The target was a DUF6221 family protein from Nocardia.

Target sequence: MTIEEFIEARLAEDEQIAQAAAGAPWSAPMPPWVHVEAKAIAADKERLGHLGYVGTIDRDIDRTHVIRHDPAHVLRQCAALRTALKTGKTTKEIAAIWSDHSDYEPGWMTDTE

Starting antibody Fv, with heavy and light chains each numbered sequentially: VH: EVQLQQSGAELVKPGASVKLSCTASGFTIREYFMHWVKQRPEKGLEWIGRINIFVNRTKYDPKFQDKATITADTSSNTAYLQLSSLTSEDTAVYYCAGQEKRYMEYWGQGTTLTVSS VL: DIQMTQSPASLSASVGETVTITCRASGNIDNRLAWYQQKQGKSPQLLVYNANNLADGVPSRFSGSGSGTQYSLKINSLQPEDFGSYYCQHTKTPITTFGGGTKLEIK

A model of the two together, with the target as the first chain:
Amino acid sequence: MTIEEFIEARLAEDEQIAQAAAGAPWSAPMPPWVHVEAKAIAADKERLGHLGYVGTIDRDIDRTHVIRHDPAHVLRQCAALRTALKTGKTTKEIAAIWSDHSDYEPGWMTDTE
Amino acid sequence: EVQLQQSGAELVKPGASVKLSCTASGFTIREYFMHWVKQRPEKGLEWIGRINIFVNRTKYDPKFQDKATITADTSSNTAYLQLSSLTSEDTAVYYCAGQEKRYMEYWGQGTTLTVSS
Amino acid sequence: DIQMTQSPASLSASVGETVTITCRASGNIDNRLAWYQQKQGKSPQLLVYNANNLADGVPSRFSGSGSGTQYSLKINSLQPEDFGSYYCQHTKTPITTFGGGTKLEIK
Repeated sequence: MTIEEFIEARLAEDEQIAQAAAGAPWSAPMPPWVHVEAKAIAADKERLGHLGYVGTIDRDIDRTHVIRHDPAHVLRQCAALRTALKTGKTTKEIAAIWSDHSDYEPGWMTDTE
Repeated sequence: EVQLQQSGAELVKPGASVKLSCTASGFTIREYFMHWVKQRPEKGLEWIGRINIFVNRTKYDPKFQDKATITADTSSNTAYLQLSSLTSEDTAVYYCAGQEKRYMEYWGQGTTLTVSS
Repeated sequence: DIQMTQSPASLSASVGETVTITCRASGNIDNRLAWYQQKQGKSPQLLVYNANNLADGVPSRFSGSGSGTQYSLKINSLQPEDFGSYYCQHTKTPITTFGGGTKLEIK
């Protein structure tokens, strides 16, 4: 598997999950709950109207981390990474985002010809 | 040329701890995953765990989670395996291995650990 | 966690025979499987990678095959230097496991 094929697979997985997830924005006005804002639910009742809260998270800092990385944020990150990937200059750095993935090859960080 | 040189044989008493080392040459360990593998004569190869030095993360087989600690020192290009609360079950040869791609492509010569009262 | 079941545990064969060693994974590993050879008193060495690719310098009498959960290592025309132990390993997940090993004795 090439490094480019590896990255494409990882981006496609993240995009698929974010597109299927509850809409955005996410917020936490009442700890420990995380929920989709009512405007987002109202805008897409067919898909989101059957979802309860996203969930509960006890620690304030973990909850802040989660709501800052809602599905819309993830999709914007993936789009930016795809744009950066087209330059060909950051390919190994982008692959390293997933360095814990079992298909990752540590040797990709070595200079290549 | 890639080479992994392991520390010498150890004879230790039950209950002690030991720290085994594996020094790489021909590459920097930052560019590889470093694995540790246990081999008792009757049990074959058992994967202990590995370290991803680039992001400083380790993974362990659950059987070794409370027994082993894997660390690395990039300035000396050395990976370490610390084993605690030693028992006779820890008597084995311990290998380090380097993963450049998807498998353990490079192996050290092994270190014999004997735990005896 | 994916477990590897390797068989047989030991095998005696004569020079010139063909032998087959098998590994079964508890879940689909999508050819993320390696075979290692360990000769007496030596470190293991990568023999086959990605289920069916020979590592550099490995004689063509060795071959790997399989898919899904079932994998095999075949040694045609067994030679004296082939005796030792053989292990499979999956790398489908970050926690990897070896098969129990096969001790190949030439008699």

All structures and outcomes here are predictions, and none has been tested by experiment.

## Trial 1: heavy 31, 32 and 100

Heavy E31D+Y32S+E100R improved the modelled interface, and the variant became the working design. In CDR-H1, D31 settled against target M109 and T110, where glutamate had made only glancing contact, while position 32 stayed at the fringe of target P106. In CDR-H3, R100 kept the backbone hydrogen bond to target G107 and added a hydrogen bond to target T110. Arginine's reach and positive charge plausibly suited this acidic loop, although no mutation could be credited alone.

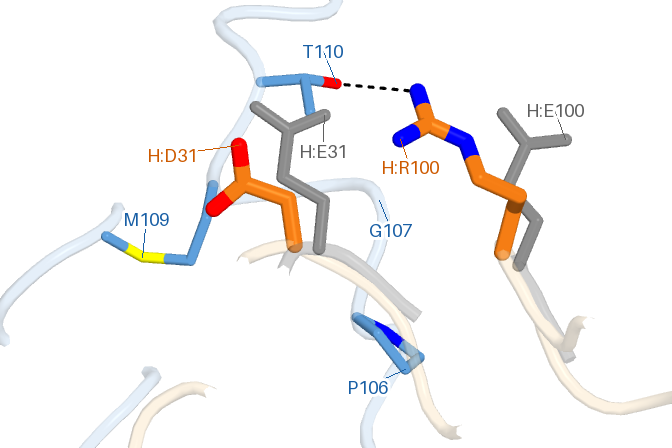
Heavy E100R and E31D beside target P106, G107, M109 and T110, with old side chains gray, new ones orange and target residues blue. Here and below, any dashes link polar atoms that lie close in one sampled model; the discussion ignores those that don't recur across predictions.

## Trial 2: heavy 31 and 33

With heavy D31G+F33N, the modelled interface deteriorated. D31 had rested against target M109 and T110, and F33 against target P106, but the variant could not be placed reliably. Glycine has no side chain, and asparagine lacks the flat nonpolar face that pairs well with proline, so either substitution could have removed support. Both were dropped.

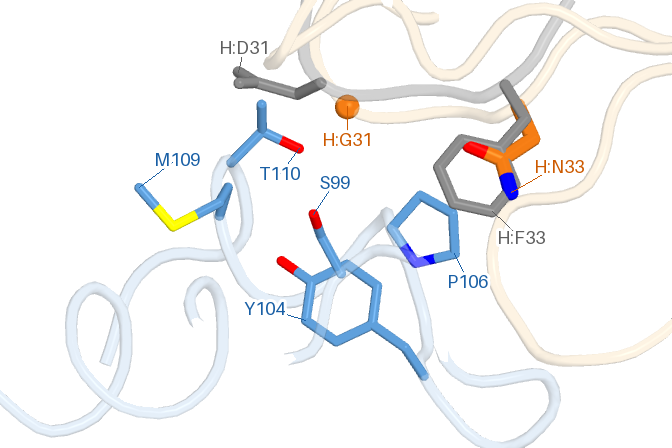
Heavy D31G and F33N near target Y104, P106, M109 and T110.

## Trial 3: heavy 102 and light 93

Heavy R102I + light T93D left the modelled interface essentially unchanged, so the working design stood. In CDR-H3, isoleucine still touched target D103 but gave up arginine's salt bridge to it and the contact with target E105. Heavy N52 also lost its hydrogen bond to the backbone of target S99. Light 93, in CDR-L3, only brushed target S102 in either form. The contacts did not explain why these losses cost so little.

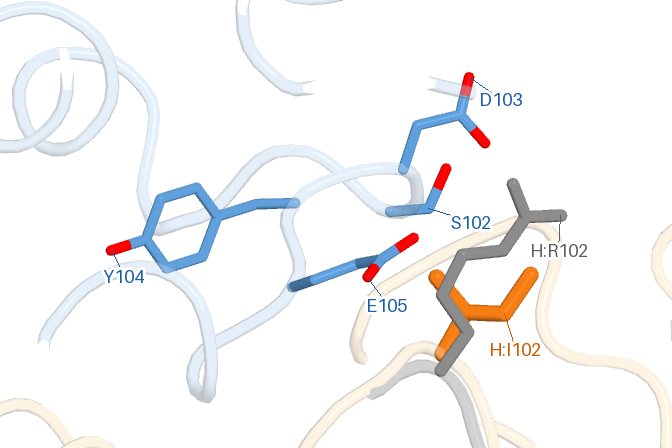
Heavy R102I alongside target S102, D103, Y104 and E105.

## Trial 4: heavy 52 and light 55

The calculation favored heavy N52H + light A55E, and both were carried forward. In CDR-H2, asparagine's hydrogen bonds to target S99 gave way to a histidine ring lying against target Y104. Light 55, in CDR-L2, made no lasting target contact before or after.

Elsewhere, heavy F54 reached target E93, heavy K59 formed a salt bridge with target D100, and light R32 hydrogen-bonded to target S102. Heavy R102 lost contact with target E105, and light K92 lost its backbone hydrogen bond to target S102. The gain may have come from this wider rearrangement as much as from the ring itself.

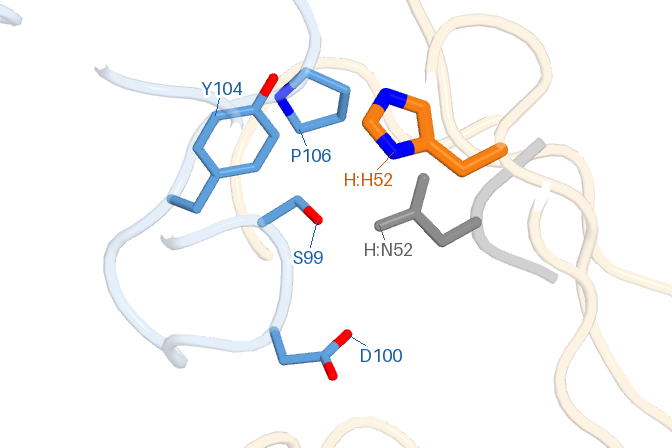
Heavy N52H among target S99, D100, Y104 and P106.

## Trial 5: heavy 53 and 100

Heavy I53T+R100Y was strongly disfavored and was set aside. No dependable model of the complex emerged. I53, in CDR-H2, had made no regular target contact, whereas R100 had hydrogen-bonded to target G107 and T110. A rigid, neutral tyrosine may have fitted that stretch poorly, though threonine could also have disturbed the shape of CDR-H2.

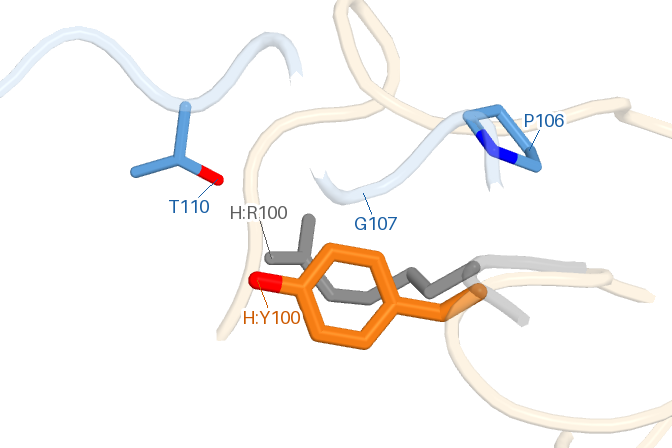
Heavy R100Y overlaid on the working design's pose, near target P106, G107 and T110.

## Trial 6: heavy 30 and 33

After heavy R30F+F33L, the modelled interface deteriorated sharply, and neither mutation was kept. The antibody's position on the target became uncertain. R30, in CDR-H1, had not engaged the target consistently, but F33 had lain against target Y104 and P106. Leucine preserved the hydrophobic character without the ring, suggesting that shape mattered here, although the new phenylalanine at 30 might have shared the blame.

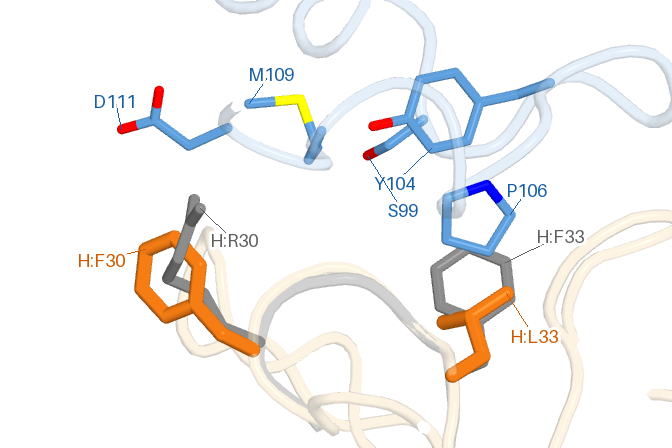
Heavy F33L and R30F superimposed on the working design's pose, with target Y104, P106, M109 and D111.

## Trial 7: heavy 32 and light 94

The calculation heavily disfavored heavy S32I + light P94M, so the working design was retained. Local contacts hardly changed: heavy 32 still grazed target P106, and light 94, in CDR-L3, still lay against target D100. However, heavy F54 left target E93 and light R32 left target S102, while light K92 regained its backbone hydrogen bond to that serine. A branched side chain at 32, or the loss of proline's rigidity at 94, may have altered how the loops were held.

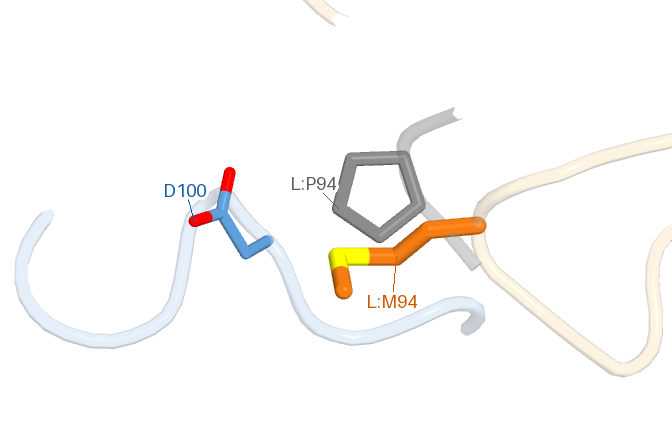
Light P94M next to target D100.

## Trial 8: light 53 and 95

Light N53S+I95L was favored and entered the working design. Neither position 53 in CDR-L2 nor position 95 in CDR-L3 touched the target consistently, before or after. The contacts therefore offered no explanation, and a subtle effect on loop conformation remained only a possibility.

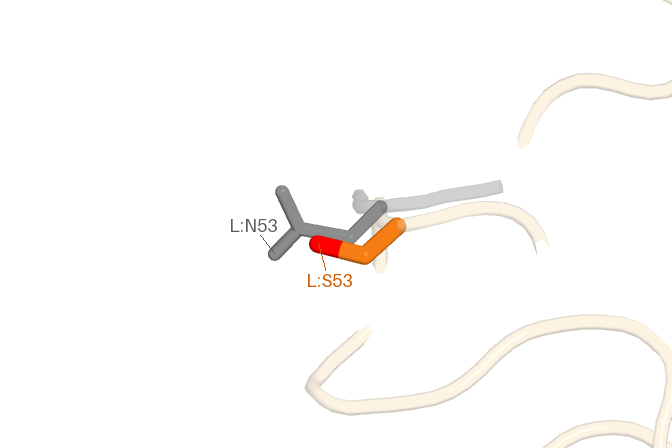
Light N53S, with no target residue close enough to be drawn.

## Trial 9: heavy 54 and 57

Heavy F54N+R57P caused a large deterioration in the modelled interface and was rejected. Both sites lay in CDR-H2. F54 had covered target K92, E93 and A96 on a helix, along with target M109, whereas asparagine only skimmed M109. Proline removed the salt bridge from R57 to target D100. The antibody shifted, separating heavy H52 from target Y104 and breaking the hydrogen bond from heavy R100 to target T110. The nonpolar patch and the charge pair had probably helped hold it in place.

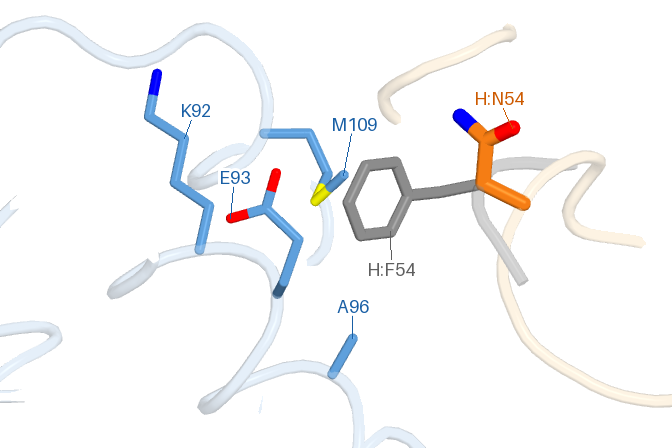
Heavy F54N facing target K92, E93, A96 and M109.

## Trial 10: heavy 33 and 52

Heavy F33W+H52N was disfavored, leaving the working design as it was. Tryptophan kept target P106 but touched target D100 in place of Y104. The restored asparagine also left target Y104, hydrogen-bonding instead to target D100 and the backbone of target S99. As in trial 7, heavy F54 lost target E93, and light K92 replaced light R32 at target S102. The new hydrogen bonds apparently did not compensate for these changes, which took both rings off the target's tyrosine.

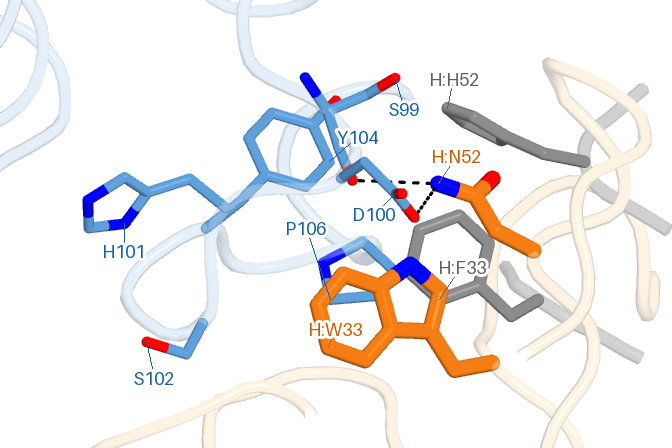
Heavy F33W and H52N near target S99, D100, Y104 and P106.

## Trial 11: heavy 31 and light 94

With heavy D31G + light P94D, the modelled interface deteriorated severely, and the pair was discarded. The calculation found no convincing arrangement of the complex. Glycine removed the side chain that had met target M109 and T110. At light 94, aspartate introduced a negative charge where proline had rested against target D100, making repulsion a plausible contributor.

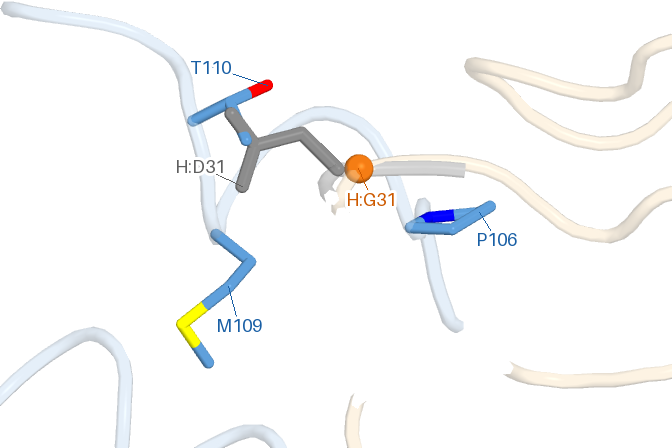
Heavy D31G beside target P106, M109 and T110.

## Trial 12: heavy 50 and light 32

Heavy R50T + light R32T was strongly disfavored and went no further. Heavy R50, in CDR-H2, had formed a salt bridge with target D100. Light R32, in CDR-L1, had formed one with target D103 and hydrogen-bonded to target S102. Threonine is too short and lacks the charge to reproduce those salt bridges, which probably explained why the variant had no well-defined placement. The cost of each arginine's loss could not be separated.

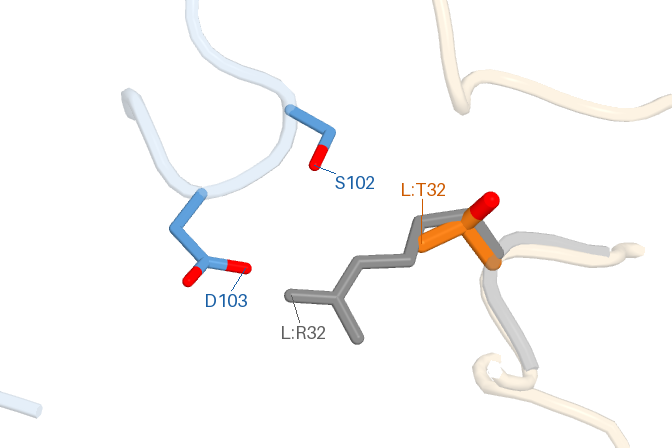
Light R32T laid onto the working design's pose, beside target S102 and D103.

## Trial 13: heavy 32 and 101

The modelled interface deteriorated with heavy S32Y+K101T, so S32 and K101 stayed. Tyrosine, like serine, only grazed target P106, and threonine in CDR-H3 kept lysine's contact with target E105. The clear loss was the hydrogen bond from neighboring heavy R100 to target T110. Extra bulk at 32 may have nudged that arginine, or removing a positive charge near the target's glutamate may have been unhelpful.

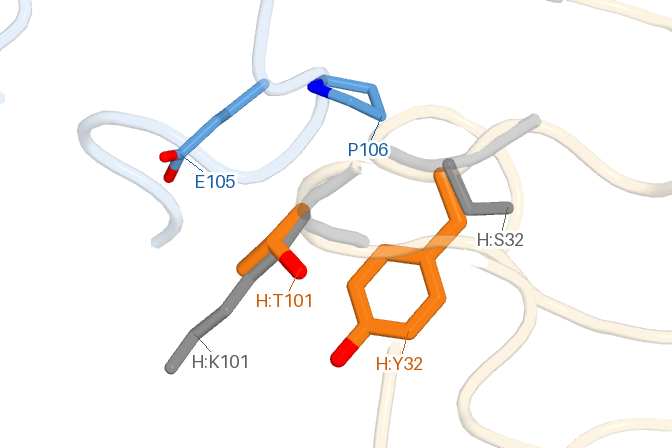
Heavy K101T and S32Y with target E105 and P106.

## Trial 14: light 91 and 94

The calculation disfavored light T91D+P94M, and this CDR-L3 pair was not adopted. Position 91 remained in marginal contact with target S102, and methionine still touched target D100, but heavy K59 lost its salt bridge to that aspartate. Added negative charge near an acidic loop may have hurt. P94M had now appeared in two disfavored variants, casting suspicion on it without isolating its effect.

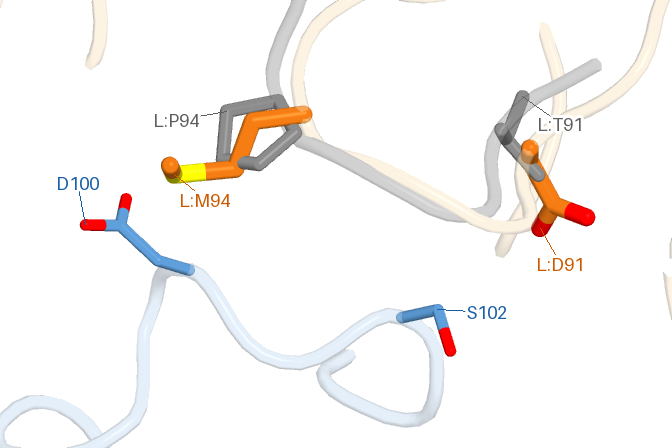
Light P94M and T91D near target D100 and S102.

## Trial 15: heavy 54, 55 and 102

Heavy F54E+V55A+R102P brought a steep deterioration in the modelled interface and was abandoned. The complex could no longer be modelled with confidence. Glutamate replaced the ring that had covered target K92, E93, A96 and M109, while alanine shortened a residue only loosely touching target A96 and S99. Proline removed the salt bridges from R102 to target D103 and E105. Because isoleucine at 102 had been tolerated in trial 3, the lost ring or proline's backbone constraint seemed a likelier cause than the lost positive charge alone.

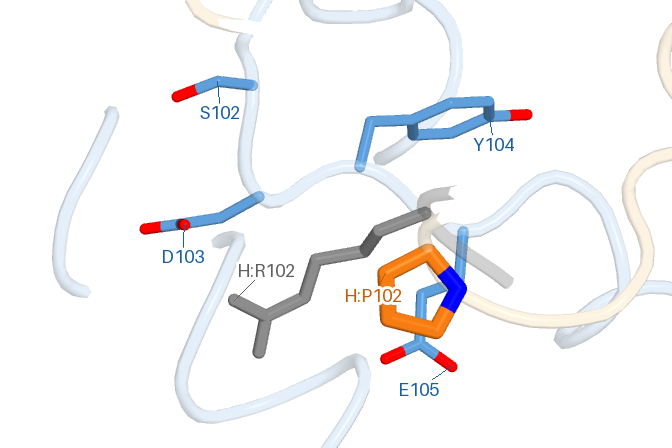
Heavy R102P overlaid on the working design's pose, with target S102, D103, Y104 and E105.

## Trial 16: heavy 30 and 104

Heavy R30T+M104I improved the modelled interface and was incorporated into the working design. Neither position, in CDR-H1 and CDR-H3 respectively, had a persistent target contact in either form. Yet heavy framework residue V2 now met target T112, and backbone hydrogen bonds joined heavy G26 to target E113 and heavy D31 to target G107. The mutations presumably acted indirectly, letting the end of the target chain lie along the heavy domain.

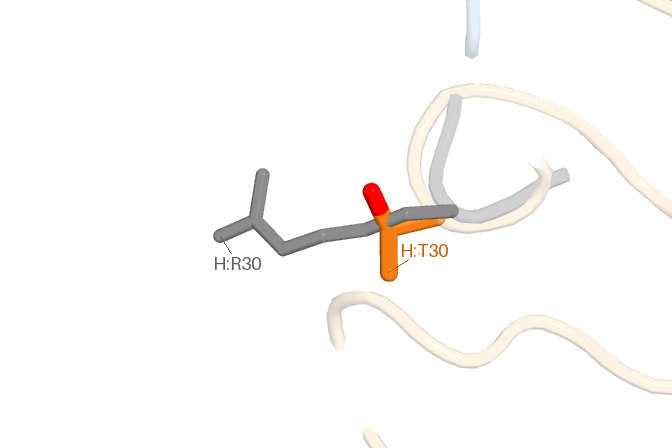
Heavy R30T, with no target residue near enough to appear.

## Trial 17: heavy 26 and 31

Heavy G26K+D31Y was heavily disfavored, and the working design was kept. No reliable complex was predicted. In CDR-H1, G26 had bonded through its backbone to target E113. D31 had bonded likewise to target G107, touched target T110 and, by this stage, formed a salt bridge with target K92. Tyrosine could not supply that charge pair, and lysine may have resisted a backbone shape accessible to glycine.

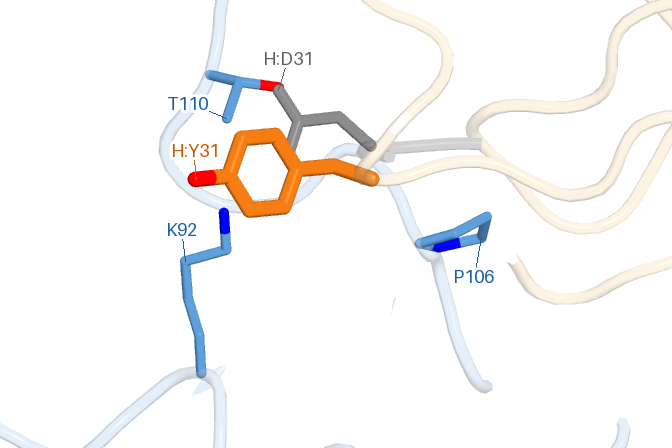
Heavy D31Y superimposed on the working design's pose, near target K92, P106 and T110.

## Trial 18: heavy 33 and 54

With heavy F33W+F54W, the modelled interface deteriorated greatly, and both phenylalanines were retained. W33 preserved the contacts with target Y104 and P106, but W54 lay against target M109 instead of target K92, E93 and A96. Heavy D31 gained a hydrogen bond to target T110 but lost its salt bridge to target K92, and heavy V2 and G26 released target T112 and E113. The larger rings apparently fitted less well, with the more visible disruption at 54.

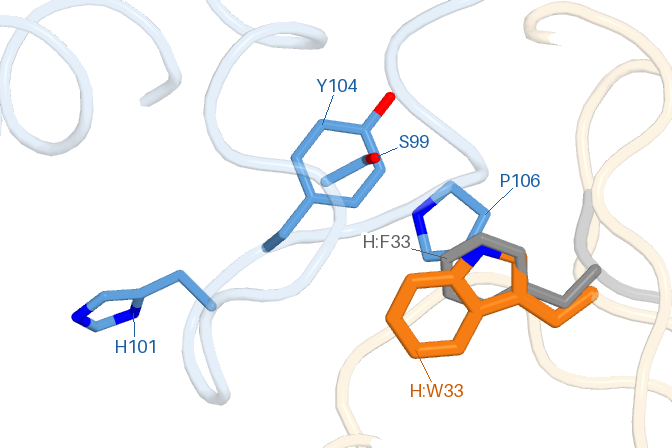
Heavy F33W beside target S99, H101, Y104 and P106.

## The final design

The best design came from trial 16. It carried heavy R30T+E31D+Y32S+N52H+E100R+M104I and light N53S+A55E+I95L, and its confidently modelled interface was far better than the starting one.

Final sequence: VH: EVQLQQSGAELVKPGASVKLSCTASGFTITDSFMHWVKQRPEKGLEWIGRIHIFVNRTKYDPKFQDKATITADTSSNTAYLQLSSLTSEDTAVYYCAGQRKRYIEYWGQGTTLTVSS VL: DIQMTQSPASLSASVGETVTITCRASGNIDNRLAWYQQKQGKSPQLLVYNANSLEDGVPSRFSGSGSGTQYSLKINSLQPEDFGSYYCQHTKTPLTTFGGGTKLEIK

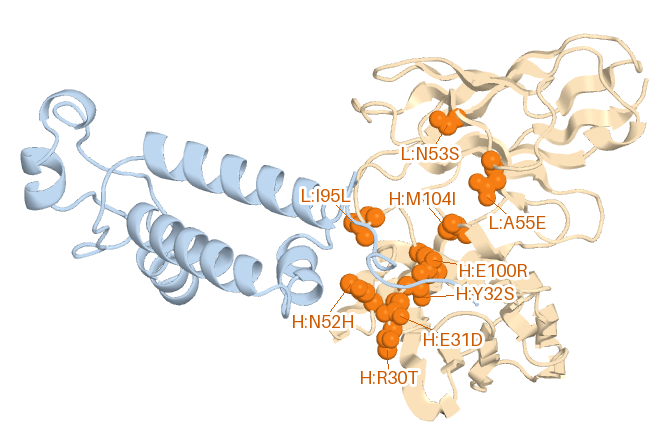
The whole final complex, with the target pale blue, the binder pale orange and side chains that differ from the start as orange spheres.

## What the predictions favored

The predictions favored a binder that met the target's acidic loop, S99 to E113, with long, positive side chains. Heavy R50, R57 and K59 paired with target D100, light R32 with target D103, and heavy R100 hydrogen-bonded to target G107 and T110. Heavy K101 and R102 met target E105, and R102 also paired with target D103, although it appeared replaceable by isoleucine in an earlier design.

Moderately sized rings suited the other main contacts: heavy F33 against target Y104 and P106, H52 against target Y104, and F54 against the target helix at K92, E93 and A96. A short acidic residue at heavy 31 complemented target K92. Heavy E1, V2 and G26 held the target's last residues, largely through the backbone, and small or rigid residues were preferred at heavy 32 and light 94, respectively.

Because mutations came in groups, these preferences remained inferences. On that evidence, the changes to avoid were shrinking or enlarging the two phenylalanines, replacing heavy G26 or D31, stripping the arginines at heavy 50, 57 and 100 or light 32, and placing acidic residues at light 91 or 94, close to the target's own negative charges.